# Nanobody designs against a YhbY family RNA-binding protein

The target was the YhbY family RNA-binding protein from Methylomicrobium lacus.

Target sequence: MNSTDKKQLRAEAHSQKPVIMIGQAGLTPAVLAEIEIALDCHELLKVRIRAEREDRQRISQEIIASTGAELIQMIGQIAVLYRSNPEKRIKKEAPIKKSKPKPKPKPKPKPKKDFTNRW

Starting nanobody, numbered sequentially along the chain: QVQLVESGGGSVQPGESLRLSCQASGRISGLLAMAWYRQAPGKQRELVARINLLGKPRYGDSAWGRFTISRDNTRNTVYLQMTSLNVEDTAVYYCNGRGLDDDNPYKLEKYWGRGTQVTVSS

A model of the two together, with the target as the first chain:
């Protein structure tokens, strides 16, 4: 993404309110799932990270690594994230009835056991 | 700190399938995502597929509809199932991991395997 595109995204995000709040528990599996859904729906997303500066930096890096989103801007507690969703942009070329890749399977809520075994 | 070992590469004919495996070991508790990249001769390395802690996959353009990334948490292993292979899929496939450093949790680390060769020729 070039600098002109980032500047335009920052301007678009300026008037938006945060969609997702991250509290003292940090980036939990439930919060990560919310962020994934929101990025798929909106592509441009504000997240408030209610943490000290160093923890905000760590949490923002966790989000980027886990979601593949790009950090457009960080102002105080607000992280502005962008991730394109190709399924929303079905017109890269003339519409062709390509056999649809199966949309992502419905995400199952992950039990807490899966989170404690992080890999 | 994290070791990534790929397996499953080889030579196949167009239309055939292969399954690549990448096993992670070492300090894997800090891993946040694993991915497959590939590099064909004369081309830059490109993302093939990525999978995060929740098991959510994402695919690069070259893999869409033909490849499937999955994971087995009990074996700390990520797979790439490749189907309908063609000669353009010939490349070295690299396993990649991203996570936080244990000693500096504000530093995002990237880990790479040695790669496994996939050759598709008729």
């Amino acid at each position: 993404m070039n600098s002109t595109d980032k500047k335009q995204l920052r301007a678009e995000a300026h008037s938006q309110k945060p969609v997702i709040m991250i509290g003292q528990a940090g980036l939990t599996p439930a919060v990560l799932a919310e962020i994934e859904i929101a990025l798929d729906c909106h592509e441009l997303l504000k997240v408030r990270i209610r943490a000290e500066r160093e923890d905000r930096q760590r949490i923002s890096q966790e989000i980027i690594a886990s979601t593949g989103a790009e950090l457009i801007q960080m102002i105080g507690q607000i992280a502005v994230l962008y991730r394109s969703n190709p399924e929303k942009r079905i017109k890269k070329e003339a519409p062709i009835k390509k056999s649809k890749p199966k949309p992502k399977p419905k995400p199952k809520p992950k039990p807490k056991k899966d989170f404690t075994n992080r890999w | 700190q994290v070791q990534l070992v790929e397996s499953g590469g080889g030579s196949v004919q167009p239309g055939e399938s292969l399954r690549l495996s990448c096993q992670a070991s070492g300090r894997i508790s800090g891993l946040l995502a694993m991915a497959w990249y590939r590099q064909a001769p004369g081309k830059q390395r490109e993302l093939v597929a990525r999978i995060n802690l929740l098991g959510k996959p994402r695919y690069g353009d070259s893999a869409w509809g033909r490849f499937t990334i999955s994971r087995d948490n009990t074996r700390n292993t990520v797979y790439l199932q490749m189907t309908s292979l063609n000669v353009e899929d010939t490349a070295v496939y690299y396993c990649n991991g991203r996570g936080l450093d244990d000693d500096n949790p504000y530093k995002l680390e990237k880990y790479w395997g040695r790669g496994t060769q996939v050759t598709v020729s008729s």

All structures and outcomes described here were computed, and none was measured in an experiment.

## 1. Ala33Pro

Ala33Pro, in the binder's CDR1, was predicted to be harmful. Neither this design nor the starting nanobody could be placed reliably on the target, so contacts offered no explanation. The starting sequence remained the template, the best design so far and the basis for the next.

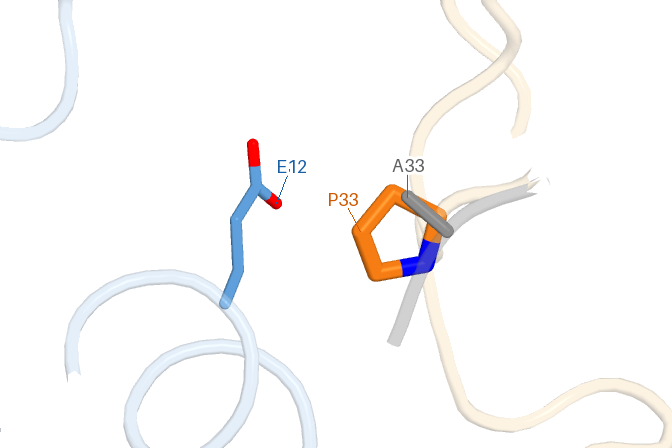
Ala33Pro near target Glu12, with the old binder laid onto the new pose, the old side chain in gray, the new one in orange and the target in blue. Here and below, any dashes link polar atoms that lie close in one sampled model; the text counts only contacts that most of the models share.

## 2. Asn52Asp and Tyr106Trp

Combining Asn52Asp in CDR2 with Tyr106Trp in CDR3 gave a design that was inferior by the score. Its placement was still uncertain, and the effect of the added charge could not be separated from that of the larger ring. Both mutations were dropped.

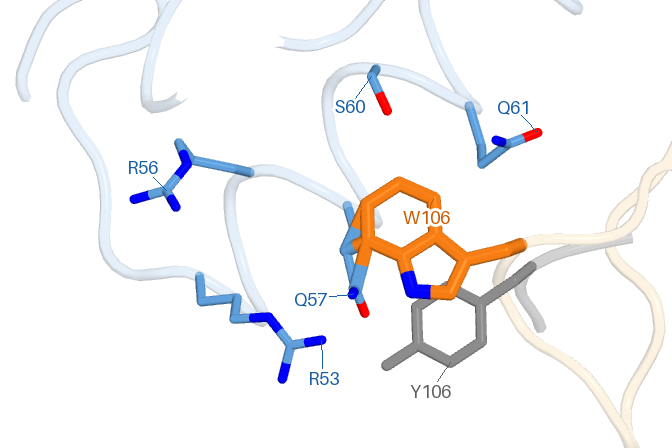
Tyr106Trp with target Arg53, Arg56, Gln57, Ser60 and Gln61, the old binder laid onto the new pose.

## 3. Arg98Ala

With Arg98Ala in CDR3, computed binding went up, and this design became the template. A well-defined complex emerged, with binder Ala98 resting against target Ala65 in a helix. A long, charged arginine may have obstructed a close approach that a methyl group allowed, though there was no reliable earlier structure for comparison.

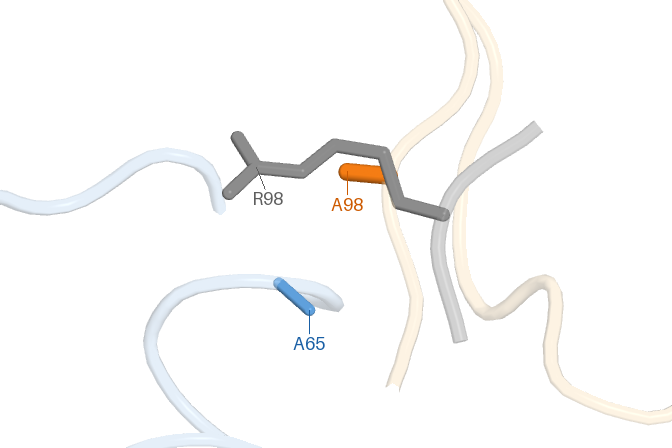
Arg98Ala beside target Ala65.

## 4. Ala33Ile

Ala33Ile in CDR1 was predicted to destabilize the complex severely and was discarded. In the template, binder Ala33 lay against target Ser66, whereas the isoleucine design had no dependable binding mode. A bulky, branched side chain probably did not fit so near the end of the target helix.

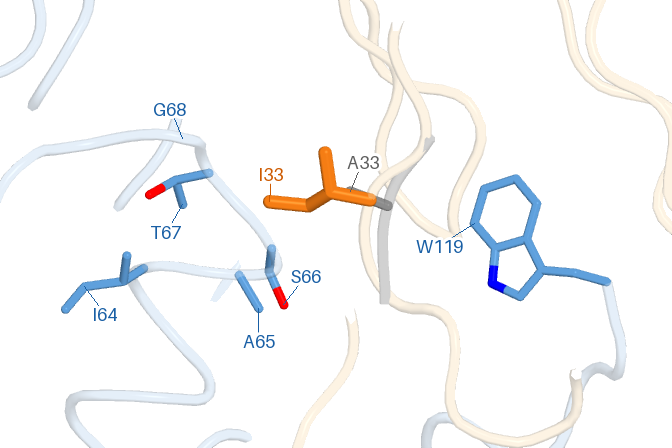
Ala33Ile laid onto the template's pose, with target Ile64 through Gly68 and Trp119.

## 5. Leu31Tyr

The design carrying Leu31Tyr in CDR1 was expected to be a much weaker binder, so the template stood. Binder Leu31 had both packed against target Trp119 and made a backbone hydrogen bond to it. With tyrosine the complex became uncertain, perhaps because the rigid ring could not sit beside the tryptophan while leaving the backbone in place.

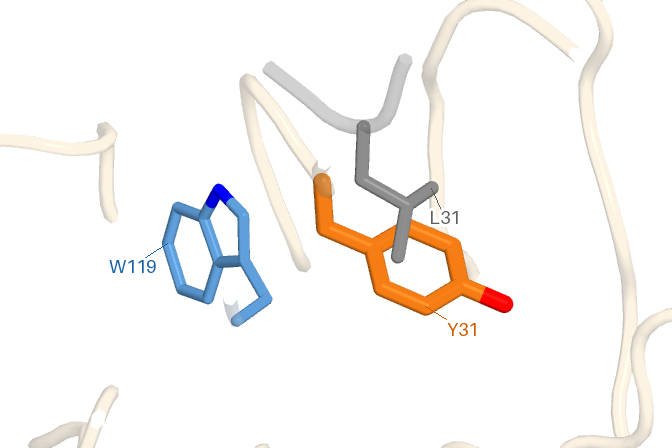
Leu31Tyr laid onto the template's pose beside target Trp119.

## 6. Ile28Met

Computed binding went down with Ile28Met, also in CDR1, and isoleucine was retained. Binder Ile28 had been another partner of target Trp119, and the mutant could not be positioned with confidence. Since methionine is also hydrophobic, the loss suggested that isoleucine's compact, branched shape mattered.

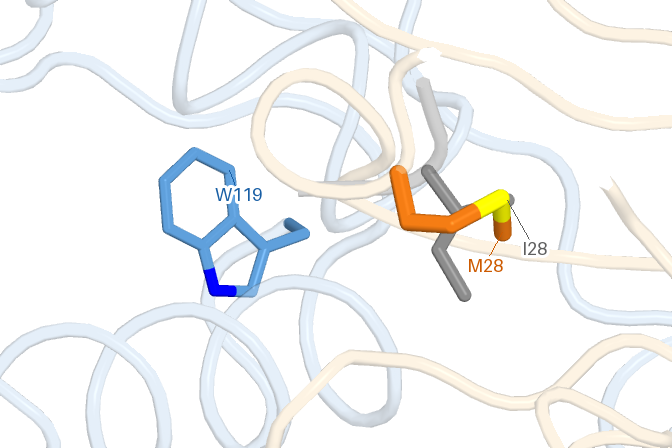
Ile28Met beside target Trp119.

## 7. Tyr106Asn

Tyr106Asn in CDR3 was predicted to be harmless but brought no gain, and it was not adopted. Binder Tyr106 had lain along target Glu54, Gln57 and Arg58. Asparagine gave up Glu54, kept the others and hydrogen-bonded to the backbone of target Arg58, while binder Trp64 newly met target Ile90. These gains may have offset the missing ring.

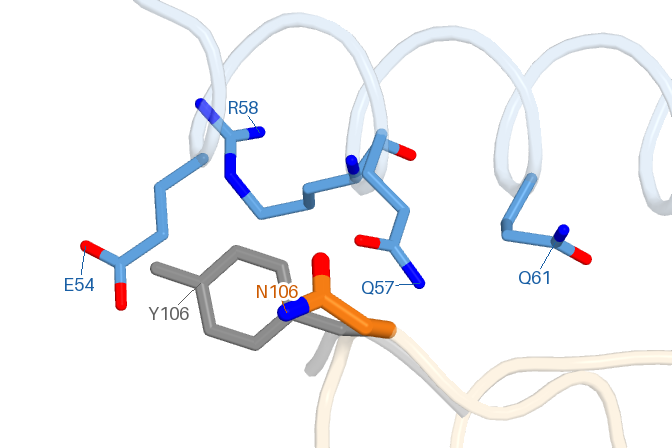
Tyr106Asn with target Glu54, Gln57, Arg58 and Gln61.

## 8. Ile28Asn and Arg58Glu

Together, Ile28Asn in CDR1 and Arg58Glu in CDR2 were predicted to be very harmful, and neither was kept. Binder Ile28 had touched target Trp119, while binder Arg58 had formed a salt bridge with target Asp40 and pressed against the like-charged target Arg83. No reliable complex remained. A polar group beside the tryptophan, repulsion from Asp40, or both could have been responsible.

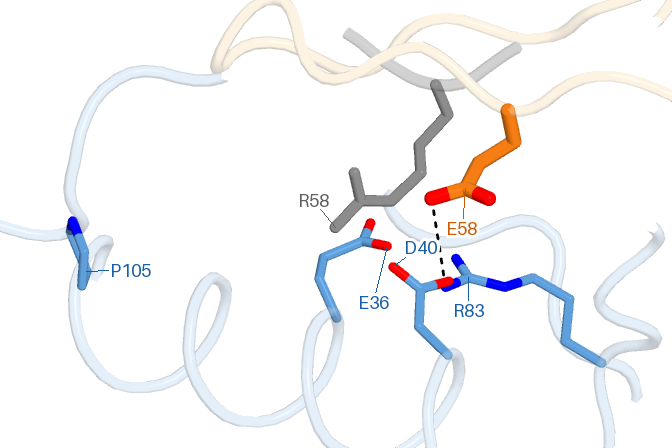
Arg58Glu with target Glu36, Asp40, Arg83 and Pro105.

## 9. Leu32Ile and Leu54Glu

The design with Leu32Ile in CDR1 and Leu54Glu in CDR2 was far inferior by the score and was set aside. Binder Leu32 had contacted target Glu62, Ala65 and Ser66, and binder Leu54 had covered target Pro29, Leu32 and Ala33. The mutant had no clear placement. Burying a charge on that nonpolar patch was a plausible cause, but altered branching at binder position 32 could also have contributed.

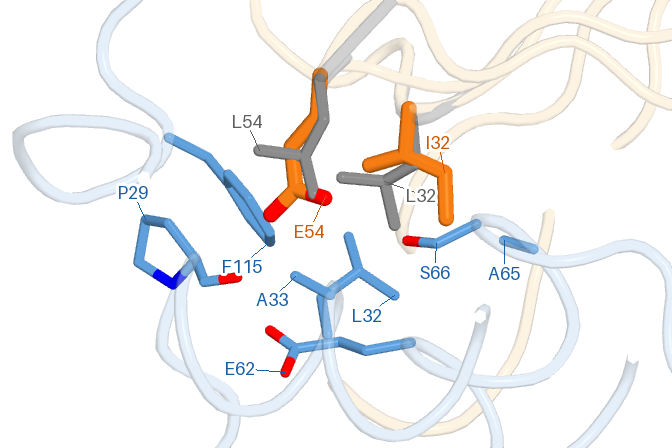
Leu32Ile and Leu54Glu laid onto the template's pose, with target Pro29, Leu32, Ala33, Glu62, Ala65, Ser66 and Phe115.

## 10. Leu54Ile and Glu109Val

Leu54Ile in CDR2 and Glu109Val in CDR3 were jointly predicted to stabilize the complex, and both joined Arg98Ala in the template. Binder Ile54 still covered target Pro29, Leu32 and Ala33 and also reached target Phe115. Binder position 109 made no consistent target contact before or after.

Elsewhere, binder Asn52 gained a hydrogen bond to the backbone of target Ser66, while binder Ala33 and Ala98 eased away from target Ser66 and Ala65, respectively. A better hydrophobic fit at position 54 was possible, but so was an indirect effect of the valine, and neither mutation was tested alone.

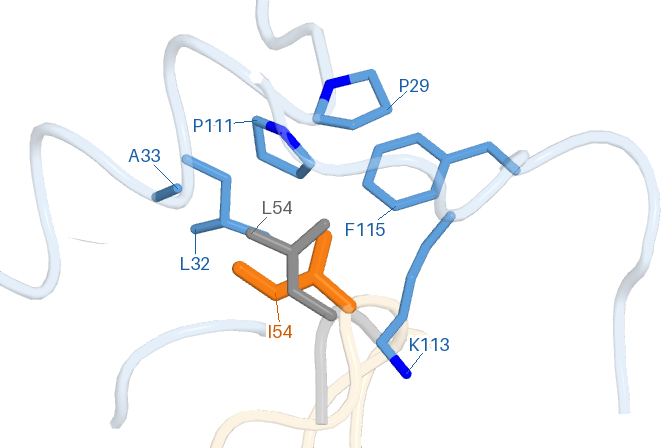
Leu54Ile with target Pro29, Leu32, Ala33, Pro111, Lys113 and Phe115.

## 11. Ala33Asn and Tyr106Gln

When Ala33Asn in CDR1 was paired with Tyr106Gln in CDR3, computed binding fell sharply, leaving the template unchanged. Binder Ala33 had only grazed target Ala65, Ser66 and Trp119, whereas asparagine packed against Ala65 and hydrogen-bonded to its backbone. Binder Leu53 also gained contact with target Leu32. Binder Gln106 touched only target Gln57, losing the tyrosine's hydrogen bond to target Glu54 and its packing with target Glu54 and Arg58.

The contacts did not clearly explain so large a loss. Because position 106 had tolerated an amide before, suspicion fell on position 33, where burying a polar group may have cost more than the new bond returned.

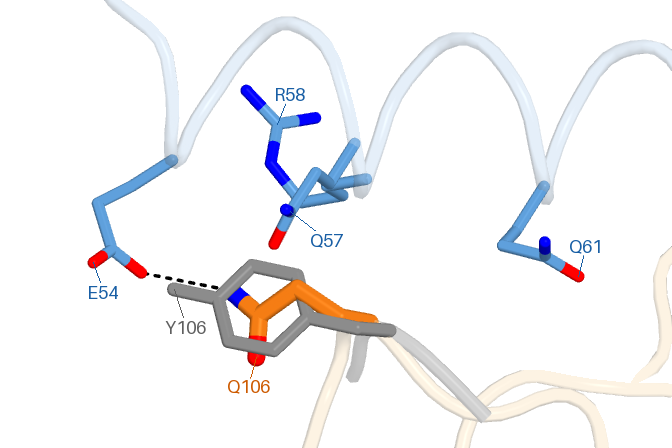
Tyr106Gln with target Glu54, Gln57, Arg58 and Gln61.

## 12. Leu31Tyr and Arg50Asn

Leu31Tyr in CDR1 with Arg50Asn in CDR2 was expected to give a far weaker binder, and the pair was rejected. Binder Leu31 had engaged target Trp119 and binder Arg50 had rested on target Gly68, but the new design had no trustworthy arrangement. Leu31Tyr had already fared badly alone, so little could be inferred about Arg50Asn.

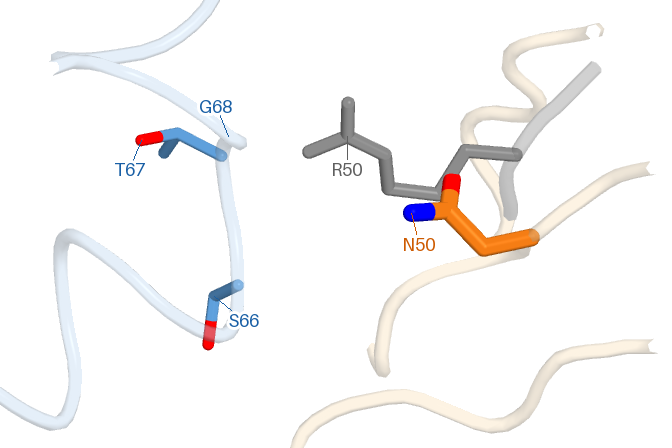
Arg50Asn with target Ser66, Thr67 and Gly68.

## 13. Leu53Ile

Leu53Ile in CDR2 left computed binding about the same, and the template kept its leucine. Isoleucine preserved the contacts with target Phe115 and Trp119 and added target Leu32, while the binder's own Leu32 picked up target Ser66. Either aliphatic shape apparently suited these aromatic neighbors, and the extra contacts brought no evident benefit.

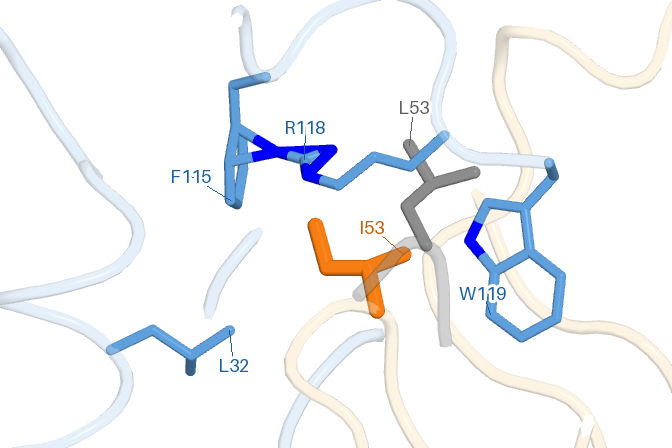
Leu53Ile with target Leu32, Phe115, Arg118 and Trp119.

## 14. Tyr106Asp

The design with Tyr106Asp in CDR3 was roughly level with the template by the score and was not carried forward. Aspartate stayed against target Gln57 and Arg58 but lost the hydrogen bond and packing with target Glu54, and binder Val78 came into contact with target Trp119. As with asparagine, the ring and its reach to Glu54 appeared dispensable.

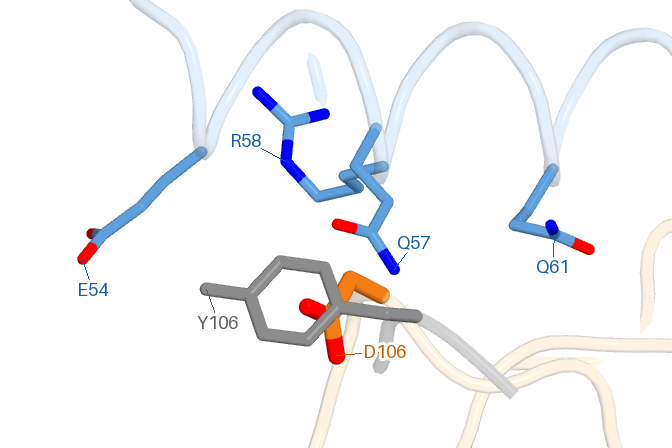
Tyr106Asp with target Glu54, Gln57, Arg58 and Gln61.

## 15. Leu53Phe and Ala98Leu

The combination of Leu53Phe in CDR2 and Ala98Leu in CDR3 was predicted to destabilize the complex greatly and was dropped. Binder Leu53 had sat against target Phe115 and Trp119, and binder Ala98 had just brushed target Ala65. With both enlarged, no convincing binding mode was found. Crowding at position 98 would agree with the earlier gain from removing arginine, though the phenylalanine could also have been at fault.

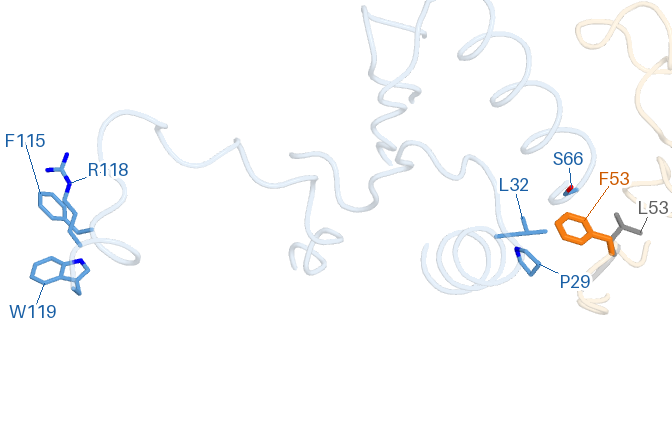
Leu53Phe with target Pro29, Leu32, Ser66, Phe115, Arg118 and Trp119.

## 16. Ile54Asp and Gly99Met

With Ile54Asp in CDR2 and Gly99Met in CDR3, computed binding dropped steeply, and the template was retained. Binder Ile54 had covered target Pro29, Leu32, Ala33 and Phe115, while binder Gly99 had made slight contact with target Ala65. The mutant's placement was unresolved. As in design 9, an acid on the nonpolar patch was a likely liability, but replacing glycine might also have crowded or reshaped CDR3.

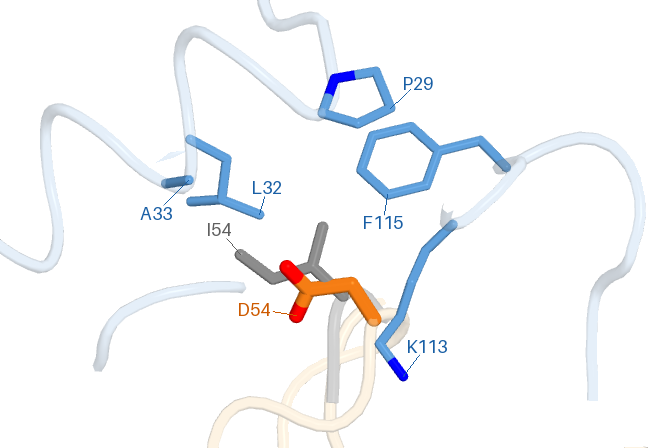
Ile54Asp laid onto the template's pose, with target Pro29, Leu32, Ala33, Lys113 and Phe115.

## 17. Arg58Asn

Arg58Asn in CDR2 was expected to give a much stronger binder, and it entered the template. Binder Arg58 had paired with target Asp40 at the price of lying close to the positive target Arg83. Asparagine gave up that salt bridge but kept the packing against Arg83 without a like charge. Binder Lys56 gained a salt bridge to target Glu36, binder Arg50 met target Thr67, and binder Ala33 returned to target Ser66.

Relief of repulsion probably let the surrounding residues settle. A neutral amide may have suited a site flanked by both charges, which would also fit the poor result of the design containing Arg58Glu.

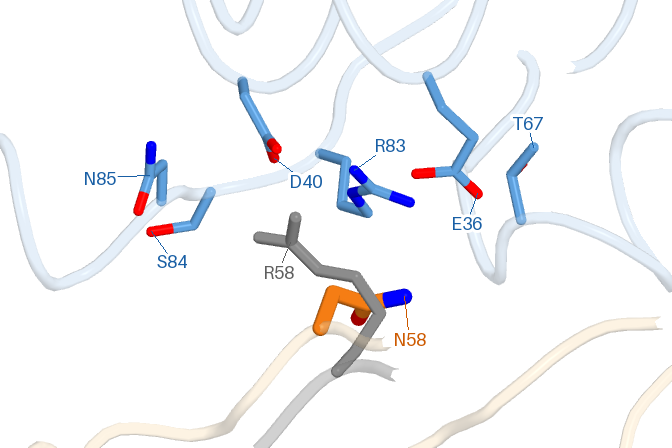
Arg58Asn with target Glu36, Asp40, Thr67, Arg83, Ser84 and Asn85.

## The final design and what the predictions favored

Design 17 was the best overall. It carried Leu54Ile, Arg58Asn, Arg98Ala and Glu109Val, was far superior to the start by the score, and had a confidently modelled interface.

Final sequence: QVQLVESGGGSVQPGESLRLSCQASGRISGLLAMAWYRQAPGKQRELVARINLIGKPNYGDSAWGRFTISRDNTRNTVYLQMTSLNVEDTAVYYCNGAGLDDDNPYKLVKYWGRGTQVTVSS

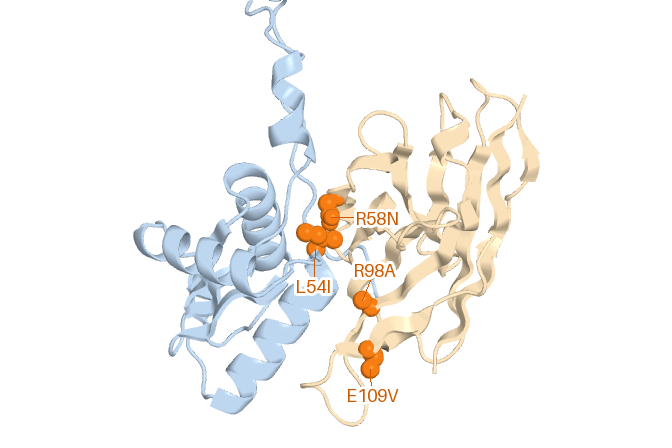
The whole final complex, with the target in pale blue, the binder in pale orange and the side chains that differ from the start as orange spheres.

The predictions favored aliphatic side chains at two hydrophobic sites. Target Trp119 was surrounded by binder Ile28, Leu31, Met34 and Leu53, along with framework Arg71 and Asn76. Isoleucine was preferred to methionine at binder position 28 and leucine to tyrosine at 31, while 53 accepted leucine or isoleucine. The patch of target Pro29, Leu32 and Ala33 suited isoleucine or leucine at binder position 54.

Near target Ala65 and Ser66, the predictions favored a small side chain, alanine, at binder positions 33 and 98. Around target Glu36, Asp40 and Arg83, they favored neutral asparagine at binder position 58, with binder Asn52 supplying hydrogen bonding and Lys56 salt bridges. Binder position 106 was more permissive, accepting tyrosine, asparagine or aspartate.

The clearest things to avoid in the binder were arginine at 58 or 98, bulk at 33 and tyrosine at 31. Acids at 54 or 58 and larger residues at 53, 98 or 99 also looked unfavorable, although that evidence came from paired mutations. Added contacts alone did not ensure better predicted binding.